# Editing a minibinder against a polyketide cyclase

The target is a polyketide cyclase from Pseudomonas taetrolens.

Target sequence: MSTEQTASAETHDLIISRVLNASRAALWQAWSEPERLREWWCPKPWTTEVLAFDLQPGGAFHTLMSGPDGQTSDNPGSFLHVIPQSCLVVTSMLTAGWRPATPWLGFTAIITMTDEGTGCRYDVKVMHPDDATRERHEKMGFFEGWNCVIDQLEAFASKPR

Starting binder, the first reference: MSERERRFEEARREVRRILSKKRAAGKLNLDDERFEKAVDNVAEVLLAMIEESPDEPASDFFPNFAMMAVMLGSPNGGNVLEEIFRALARRLR

A model of the two together, with the target as the first chain:
């Protein structure tokens, strides 16, 4: 299985590229339906509540993550770009209606899905305003956490509907 | 040694103290290399959280504890991280 991860101080990016054993359509469905997204979006045993989900540019993407011991993480944000079965852009730096936000951890993520062999190449590029923010995200366990979530997405999307 | 360096070293010592206790109790699944990396990373991130939001913790103050819990190799990682955060806040104000 082809997996590639990169951290770049010069562009302030964190990148994961993996070929997943799931169709592009199944991966899109797992993303585009909030009742499905909540099943894989955060590392278990944390759980996700989808507070607002308006899948269009400028629409809300707002989740609340809850830990097994009662910790919570409130993650407001929005979609910037939506091309079905192909591309999603999400950000923590704007909320619904293009409202500027000042998140503790500011980022914009580009997610792309491309047919490859019998599976789908799932690319994640997470961009940050400066290198200090990128480094902090990595030290918080970006690669560990996002790869865990991508494993969960693959497992969820590879099952018969 | 700068004040920031002193606070970081103090944070590292406290994080190590707590994580060592949890690993000895079988609550963390980390080898020595991953353990040492976790000590440094947790100290750096939680110290930054304390310095940038010194007045009160809020729900958005604990972003991505889920990811950090994966890094710790622990299903109770959120509780461990909260314990460390409170310990550091008391010591470093």
């Amino acid at each position: 299985m082809s997996t590639e991860q990169t951290a770049s101080a010069e562009t302030h990016d964190l990148i994961i590229s993996r070929v997943l054993n799931a169709s592009r359509a199944a991966l899109w469905q797992a993303w585009s339906e909030p009742e499905r997204l909540r099943e894989w979006w955060c590392p278990k045993p944390w759980t996700t509540e989808v507070l607002a989900f308006d899948l269009q540019p400028g629409g809300a993407f707002h989740t609340l993550m809850s830990g097994p011991d009662g910790q919570t993480s409130d993650n407001p944000g929005s979609f910037l770009h939506v091309i079905p079965q192909s591309c999603l852009v999400v950000t923590s730096m704007l909320t619904a209606g293009w409202r500027p936000a000042t998140p503790w951890l500011g980022f914009t993520a580009i997610i792309t899905m491309t047919d490859e062999g019998t599976g789908c190449r799932y690319d994640v590029k997470v961009m940050h305003p400066d290198d200090a923010t990128r480094e902090r995200h990595e030290k918080m366990g970006f690669f560990e956490g996002w790869n865990c979530v991508i494993d969960q997405l693959e497992a969820f999307a590879s099952k018969p509907r | 040694m700068s004040e920031r360096e002193r606070r970081f070293e103090e944070a590292r010592r406290e994080v190590r103290r707590i994580l060592s206790k949890k690993r000895a109790a079988g609550k963390l699944n980390l080898d020595d290399e991953r353990f040492e990396k976790a000590v440094d990373n947790v100290a750096e991130v939680l110290l930054a959280m304390i310095e940038e939001s010194p007045d009160e913790p809020a729900s958005d103050f604990f972003p991505n504890f889920a990811m950090m819990a994966v890094m710790l190799g622990s299903p109770n990682g959120g509780n461990v991280l909260e314990e460390i955060f409170r310990a550091l806040a008391r010591r470093l104000r």

Every structure and every effect on binding described here is computed rather than measured.

## 1. D60H + M67V

Binder D60 has no stable target contact, while M67, in helix 3, rests against target M140, G141 and G145. The mutant is expected to be a much weaker binder and is dropped. H60 makes no lasting contact, V67 only grazes M140 and G141, and binder M68 loses its backbone hydrogen bond to M140. Valine may be too short for this glycine-rich surface.

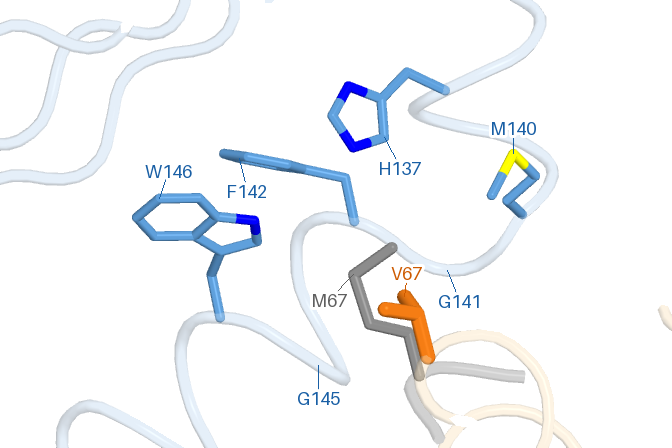
M67V near target M140, G141 and G145, with the old side chain gray, the new one orange and target residues blue. The close-ups each come from a single predicted structure, whose polar contacts are dashed; the text counts only contacts that most of the models share.

## 2. A48D + F62N

Binder A48, in helix 2, brushes target R136, and F62 lies loosely beside target T72 and S73. Here the prediction is a stronger binder, which becomes the reference. D48 packs against R136 and forms a salt bridge with it, while N62 only brushes S73. The new charge pair is the likelier cause, though neither edit is tested alone.

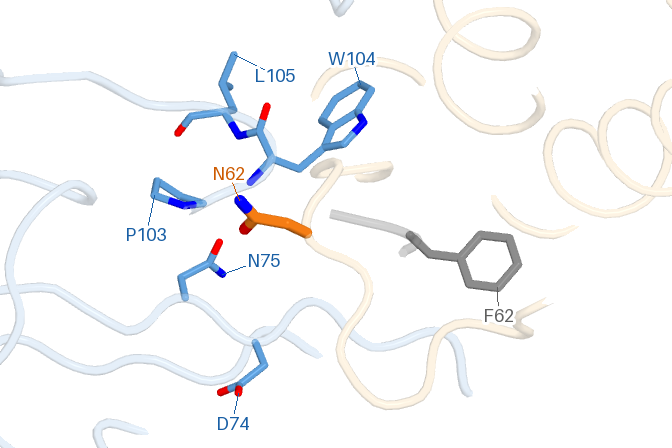
F62N near target D74, N75 and W104, with the old binder laid onto the new pose.

## 3. V45T + F65Y + A66L

Binder V45 touches target K139 and M140, F65 leans on target W46, and A66 meets target P43 and W46. A much weaker binder is expected, so the reference stays. T45 keeps only M140, Y65 has no steady partner, and L66 retains alanine's contacts. The added hydroxyls at 45 and 65 may suit these largely nonpolar contacts poorly.

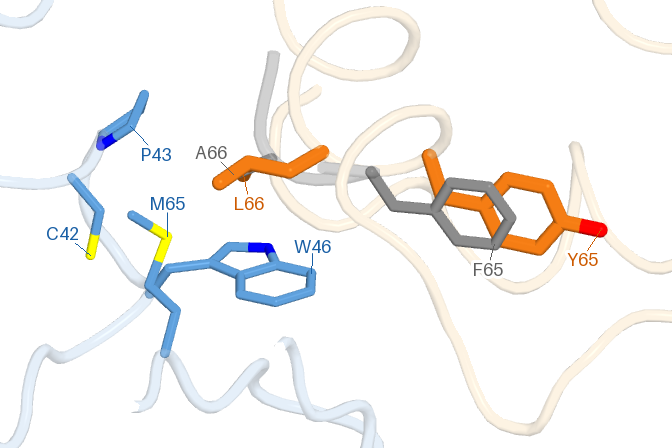
A66L + F65Y near target P43, W46 and M65.

## 4. E52D + F65L

Binder E52 hydrogen-bonds to target W104 and pairs with target R136; F65 sits on target W46. Predicted binding is about the same, and the reference is kept. D52 preserves both polar interactions, and L65 contacts W46 and target Q71. Each replacement apparently retains the useful chemistry, acidic at 52 and hydrophobic at 65.

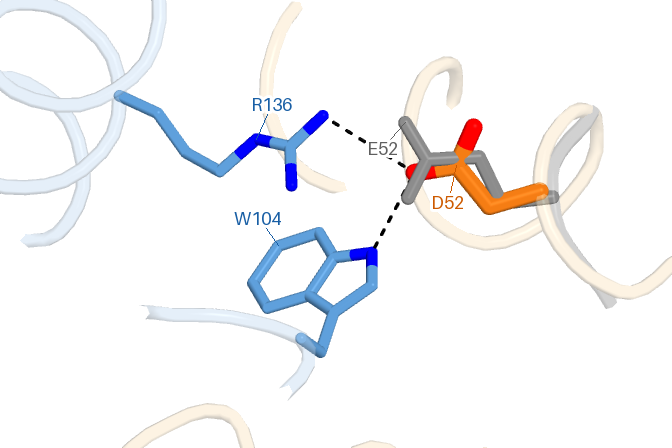
E52D beside target W104 and R136.

## 5. N41A + F61L + F65L

Binder N41 lies against target K139, F61 has no stable target contact, and F65 touches target W46. This combination is expected to bind much more weakly and is discarded. A41 and L65 keep their partners and L61 gains none, though binder D48 stops packing against target R136. These contacts explain little. Since F65L was tolerated in mutant 4, suspicion falls on the other edits.

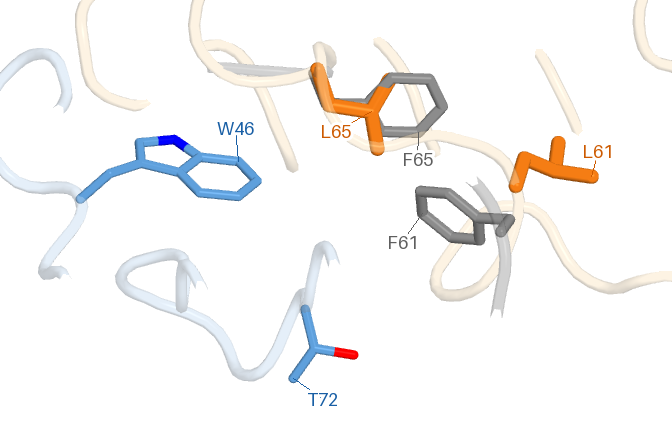
F65L + F61L near target W46 and T72.

## 6. E52Q + A66S

Binder E52 links target W104 and R136, while A66 nestles against target P43 and W46. The mutant is expected to be a weaker binder and is not kept. Q52 hardly reaches either partner, and binder D48 no longer packs against R136. S66 keeps alanine's contacts but brings a hydroxyl to a nonpolar patch. Either edit could be responsible.

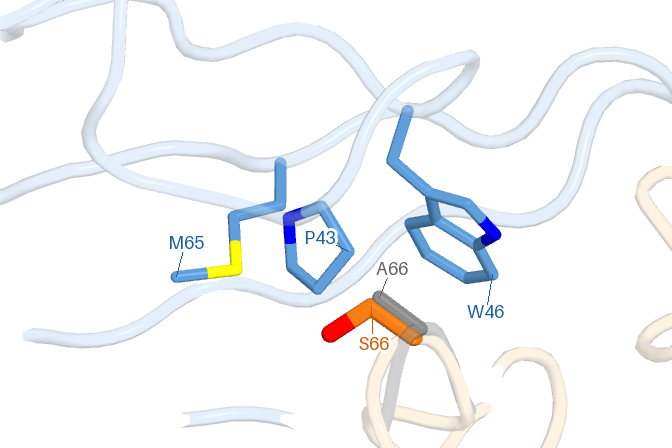
A66S near target P43, W46 and M65.

## 7. V45R + N62I + M71S

Binder V45 contacts target K139 and M140, N62 skims target S73, and M71 covers target G141 and E144. The prediction is a much weaker binder, leaving the reference unchanged. The mutant cannot be placed reliably on the target, so its contacts are unknown. Arginine might be repelled by K139, and serine would give up methionine's reach, but both ideas are conjecture.

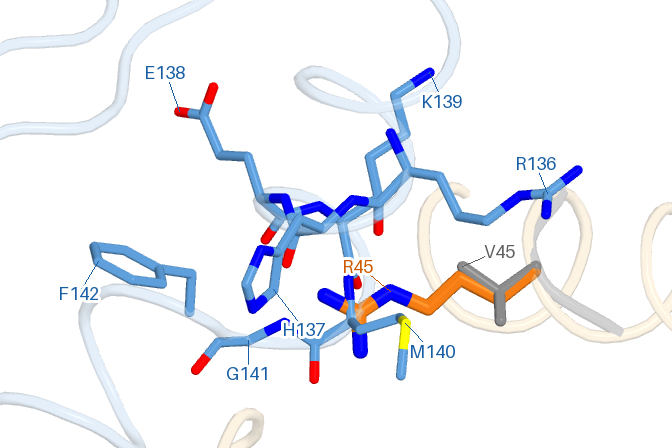
V45R near target R136, K139 and M140, with the mutant laid onto the earlier design's pose.

## 8. N41Q + E52S

Binder N41 rests on target K139, and E52 bonds with target W104 and R136. Much weaker binding is expected, and both edits are dropped. Q41 and S52 only graze those partners, and binder P63 loses its packing against W104. Serine is probably too short to replace glutamate here, although N41Q may share the cost.

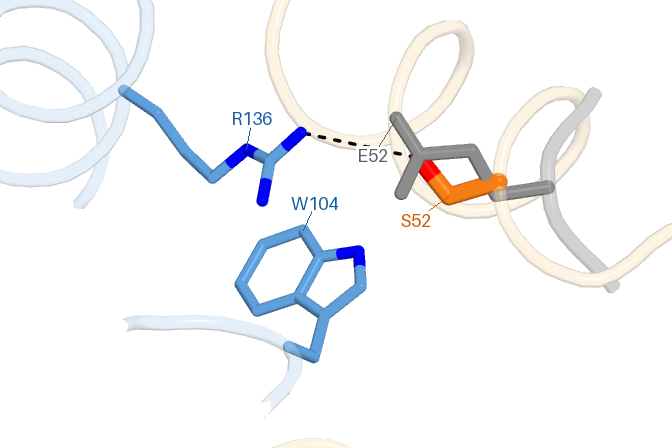
E52S beside target W104 and R136.

## 9. A66L + G78S

Binder A66 touches target P43 and W46, while G78, in helix 4, lies lightly against target Q71. This pair is expected to make a much weaker binder, so the reference holds. L66 keeps both partners and S78 hydrogen-bonds to W46, but binder F65 loses W46 and M67 loses target G145. The new bond may come at the expense of neighboring packing.

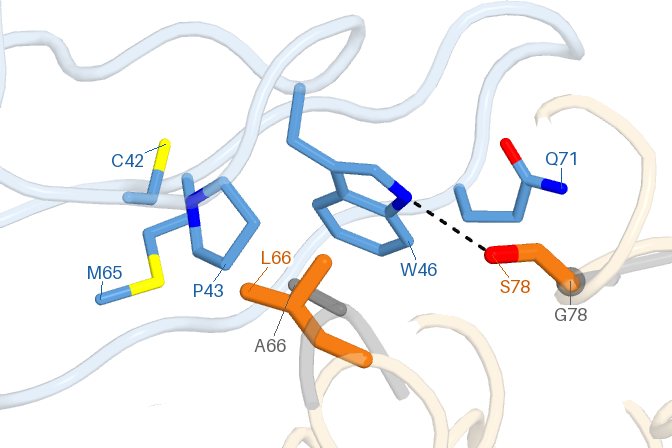
A66L + G78S near target P43, W46 and Q71.

## 10. M49Y + F65N

Binder M49 lies on target W104 and F65 on target W46. A weaker binder is predicted, and the mutant is set aside. Y49 still meets W104, whereas N65 only brushes W46 and target M140. A small amide is plausibly a poor substitute for a hydrophobic group against tryptophan, though M49Y may also contribute.

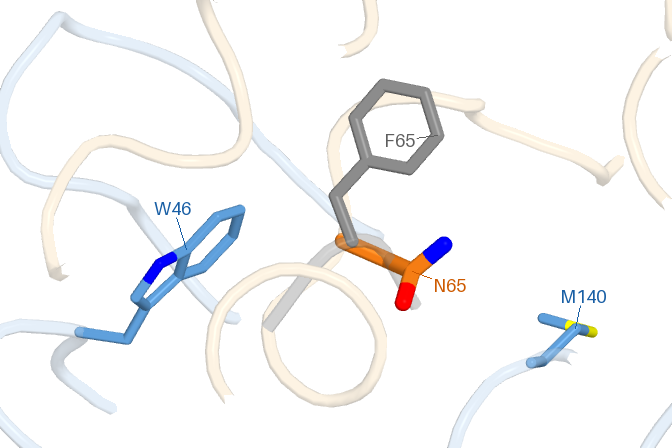
F65N near target W46 and M140.

## 11. K37L + E82D

Binder K37 just reaches target E144, and E82 rests against target Q71. The mutant is expected to bind about as well as the reference, which stays. L37 has no lasting contact, and D82 hydrogen-bonds to Q71. Both positions seem peripheral enough to tolerate these replacements.

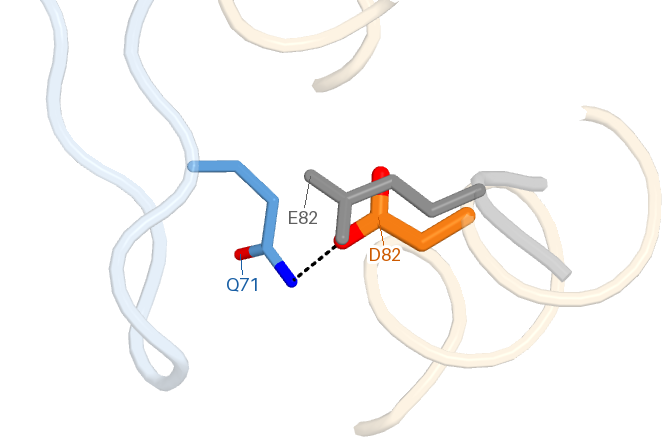
E82D beside target Q71.

## 12. V45L + D48N + E52R

Binder V45 meets target K139 and M140. D48 and E52 both form salt bridges with target R136, and E52 also bonds to target W104. The expected result is a much weaker binder, which is discarded. L45 shifts to R136 and M140, N48 only grazes target E135, and R52 puts positive charge near R136. Exchanging both salt bridges for repulsion is the likely problem.

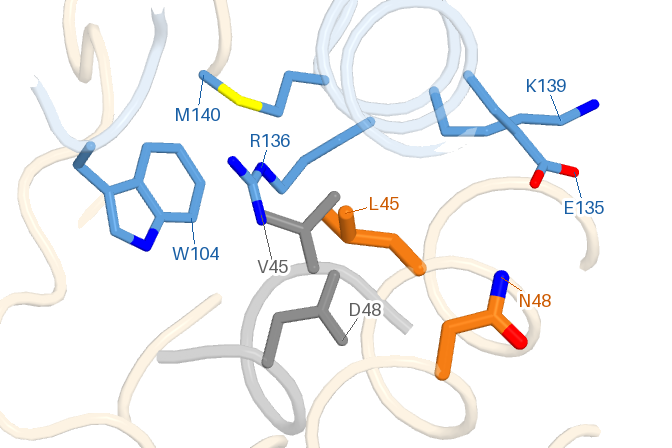
V45L + D48N near target R136, K139 and M140.

## 13. P63L + N64Y + A66L

Binder P63 touches target W104, N64 skims target M65, S73 and M140, and A66 sits against target P43 and W46. The mutant is expected to be a stronger binder and becomes the reference. L63 packs against M65, Y64 spans target W104, L105 and M140, and L66 keeps alanine's partners.

Broader hydrophobic coverage seems to outweigh the loss of binder E52's polar bonds and F65's contact with W46. A66L also appeared in mutants 3 and 9, a reminder that a combination's outcome cannot be assigned to each of its edits.

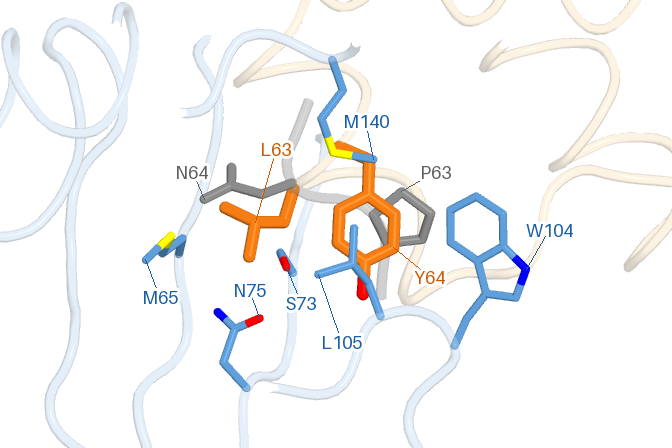
N64Y + P63L near target M65, W104, L105 and M140.

## 14. E56K + G78T

In the current reference, neither binder E56, in a loop, nor G78 holds a steady target contact. Together the edits are expected to give a stronger binder, and both carry forward. K56 remains unengaged, while T78 packs against target W46. Binder E52 regains its bonds to target W104 and R136, and P75 gains target P43. Threonine's methyl group, absent from the serine in mutant 9, may help, though the surrounding sequence also differs.

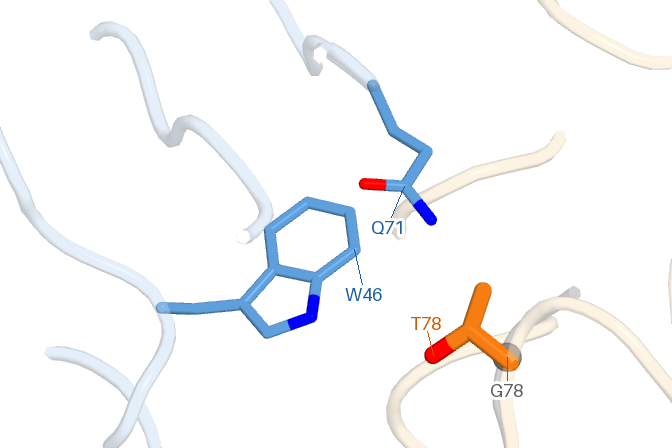
G78T near target W46 and Q71.

## 15. E52Q + P75Q

Binder E52 again engages target W104 and R136, and P75, in a loop, lies along target P43, K44 and P45. Essentially unchanged binding is predicted, so the reference remains. Q52 keeps the hydrogen bond to W104 without the salt bridge, and Q75 has no steady contact. New packing by binder N62 on target W46 and M67 on target F142 may compensate. Charge at 52 appears dispensable in this setting.

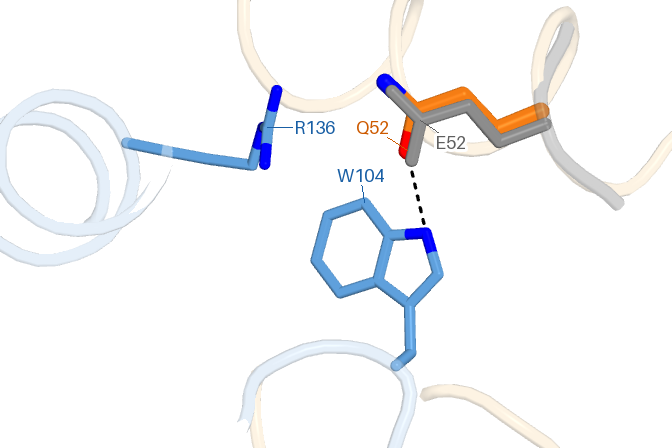
E52Q beside target W104 and R136.

## 16. E44L + Y64T + L66K

Binder E44 forms a salt bridge with target K139. Y64 contacts target W104, L105 and M140 and hydrogen-bonds to the L105 backbone, while L66 covers target P43 and W46. This mutant is expected to be a much weaker binder and is dropped. L44 touches K139 without pairing charges, T64 keeps only M140, and K66 brings charge among target C42, W46 and M65. All three edits plausibly contribute.

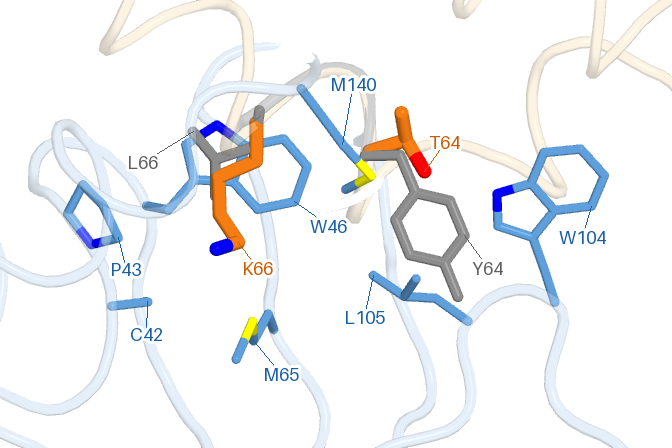
L66K + Y64T near target W46, M65, W104 and M140.

## The resulting design

The best design is mutant 14, carrying A48D + E56K + F62N + P63L + N64Y + A66L + G78T. It is expected to be a much stronger binder than the start, and its interface is predicted with confidence.

Final sequence: MSERERRFEEARREVRRILSKKRAAGKLNLDDERFEKAVDNVAEVLLDMIEESPDKPASDFNLYFLMMAVMLGSPNGTNVLEEIFRALARRLR

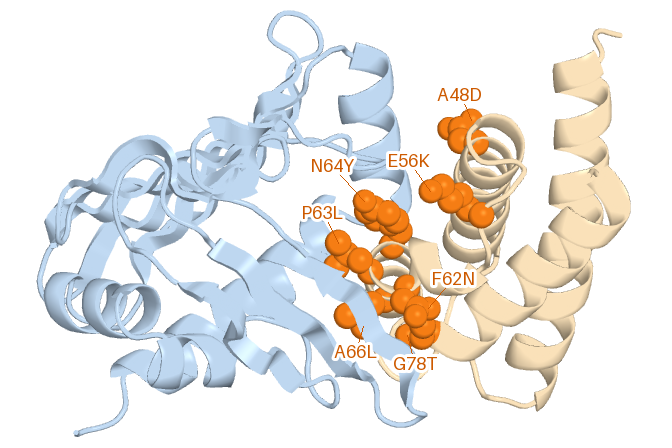
The final complex, with the target pale blue, the binder pale orange and side chains that differ from the start as orange spheres.

## What this target wants

The predictions favor broad hydrophobic coverage from binder helix 3, with the caveat that every edit was tested in combination. Leucine at 63 meets target M65, and tyrosine at 64 spans target W104, L105 and M140. Long methionines at 67, 68 and 71 cover target M140 and its surroundings, with M68 adding a backbone hydrogen bond. Binder L66, V70 and T78 supply nonpolar surface around target P43 and W46.

Along helix 2, they favor nonpolar V45 against target M140 and M49 against target W104, together with acids facing the target's positive charges: E44 for K139 and D48 for R136. Position 52 suits a side chain that can hydrogen-bond to target W104, preferably an acid, although glutamine can serve in some settings.

The changes to avoid, judging from the mutants predicted to be weaker binders, are positive charge near target R136 or K139, polar replacements at binder 45, 65 or 66, and small side chains at 52, 64, 67 or 71.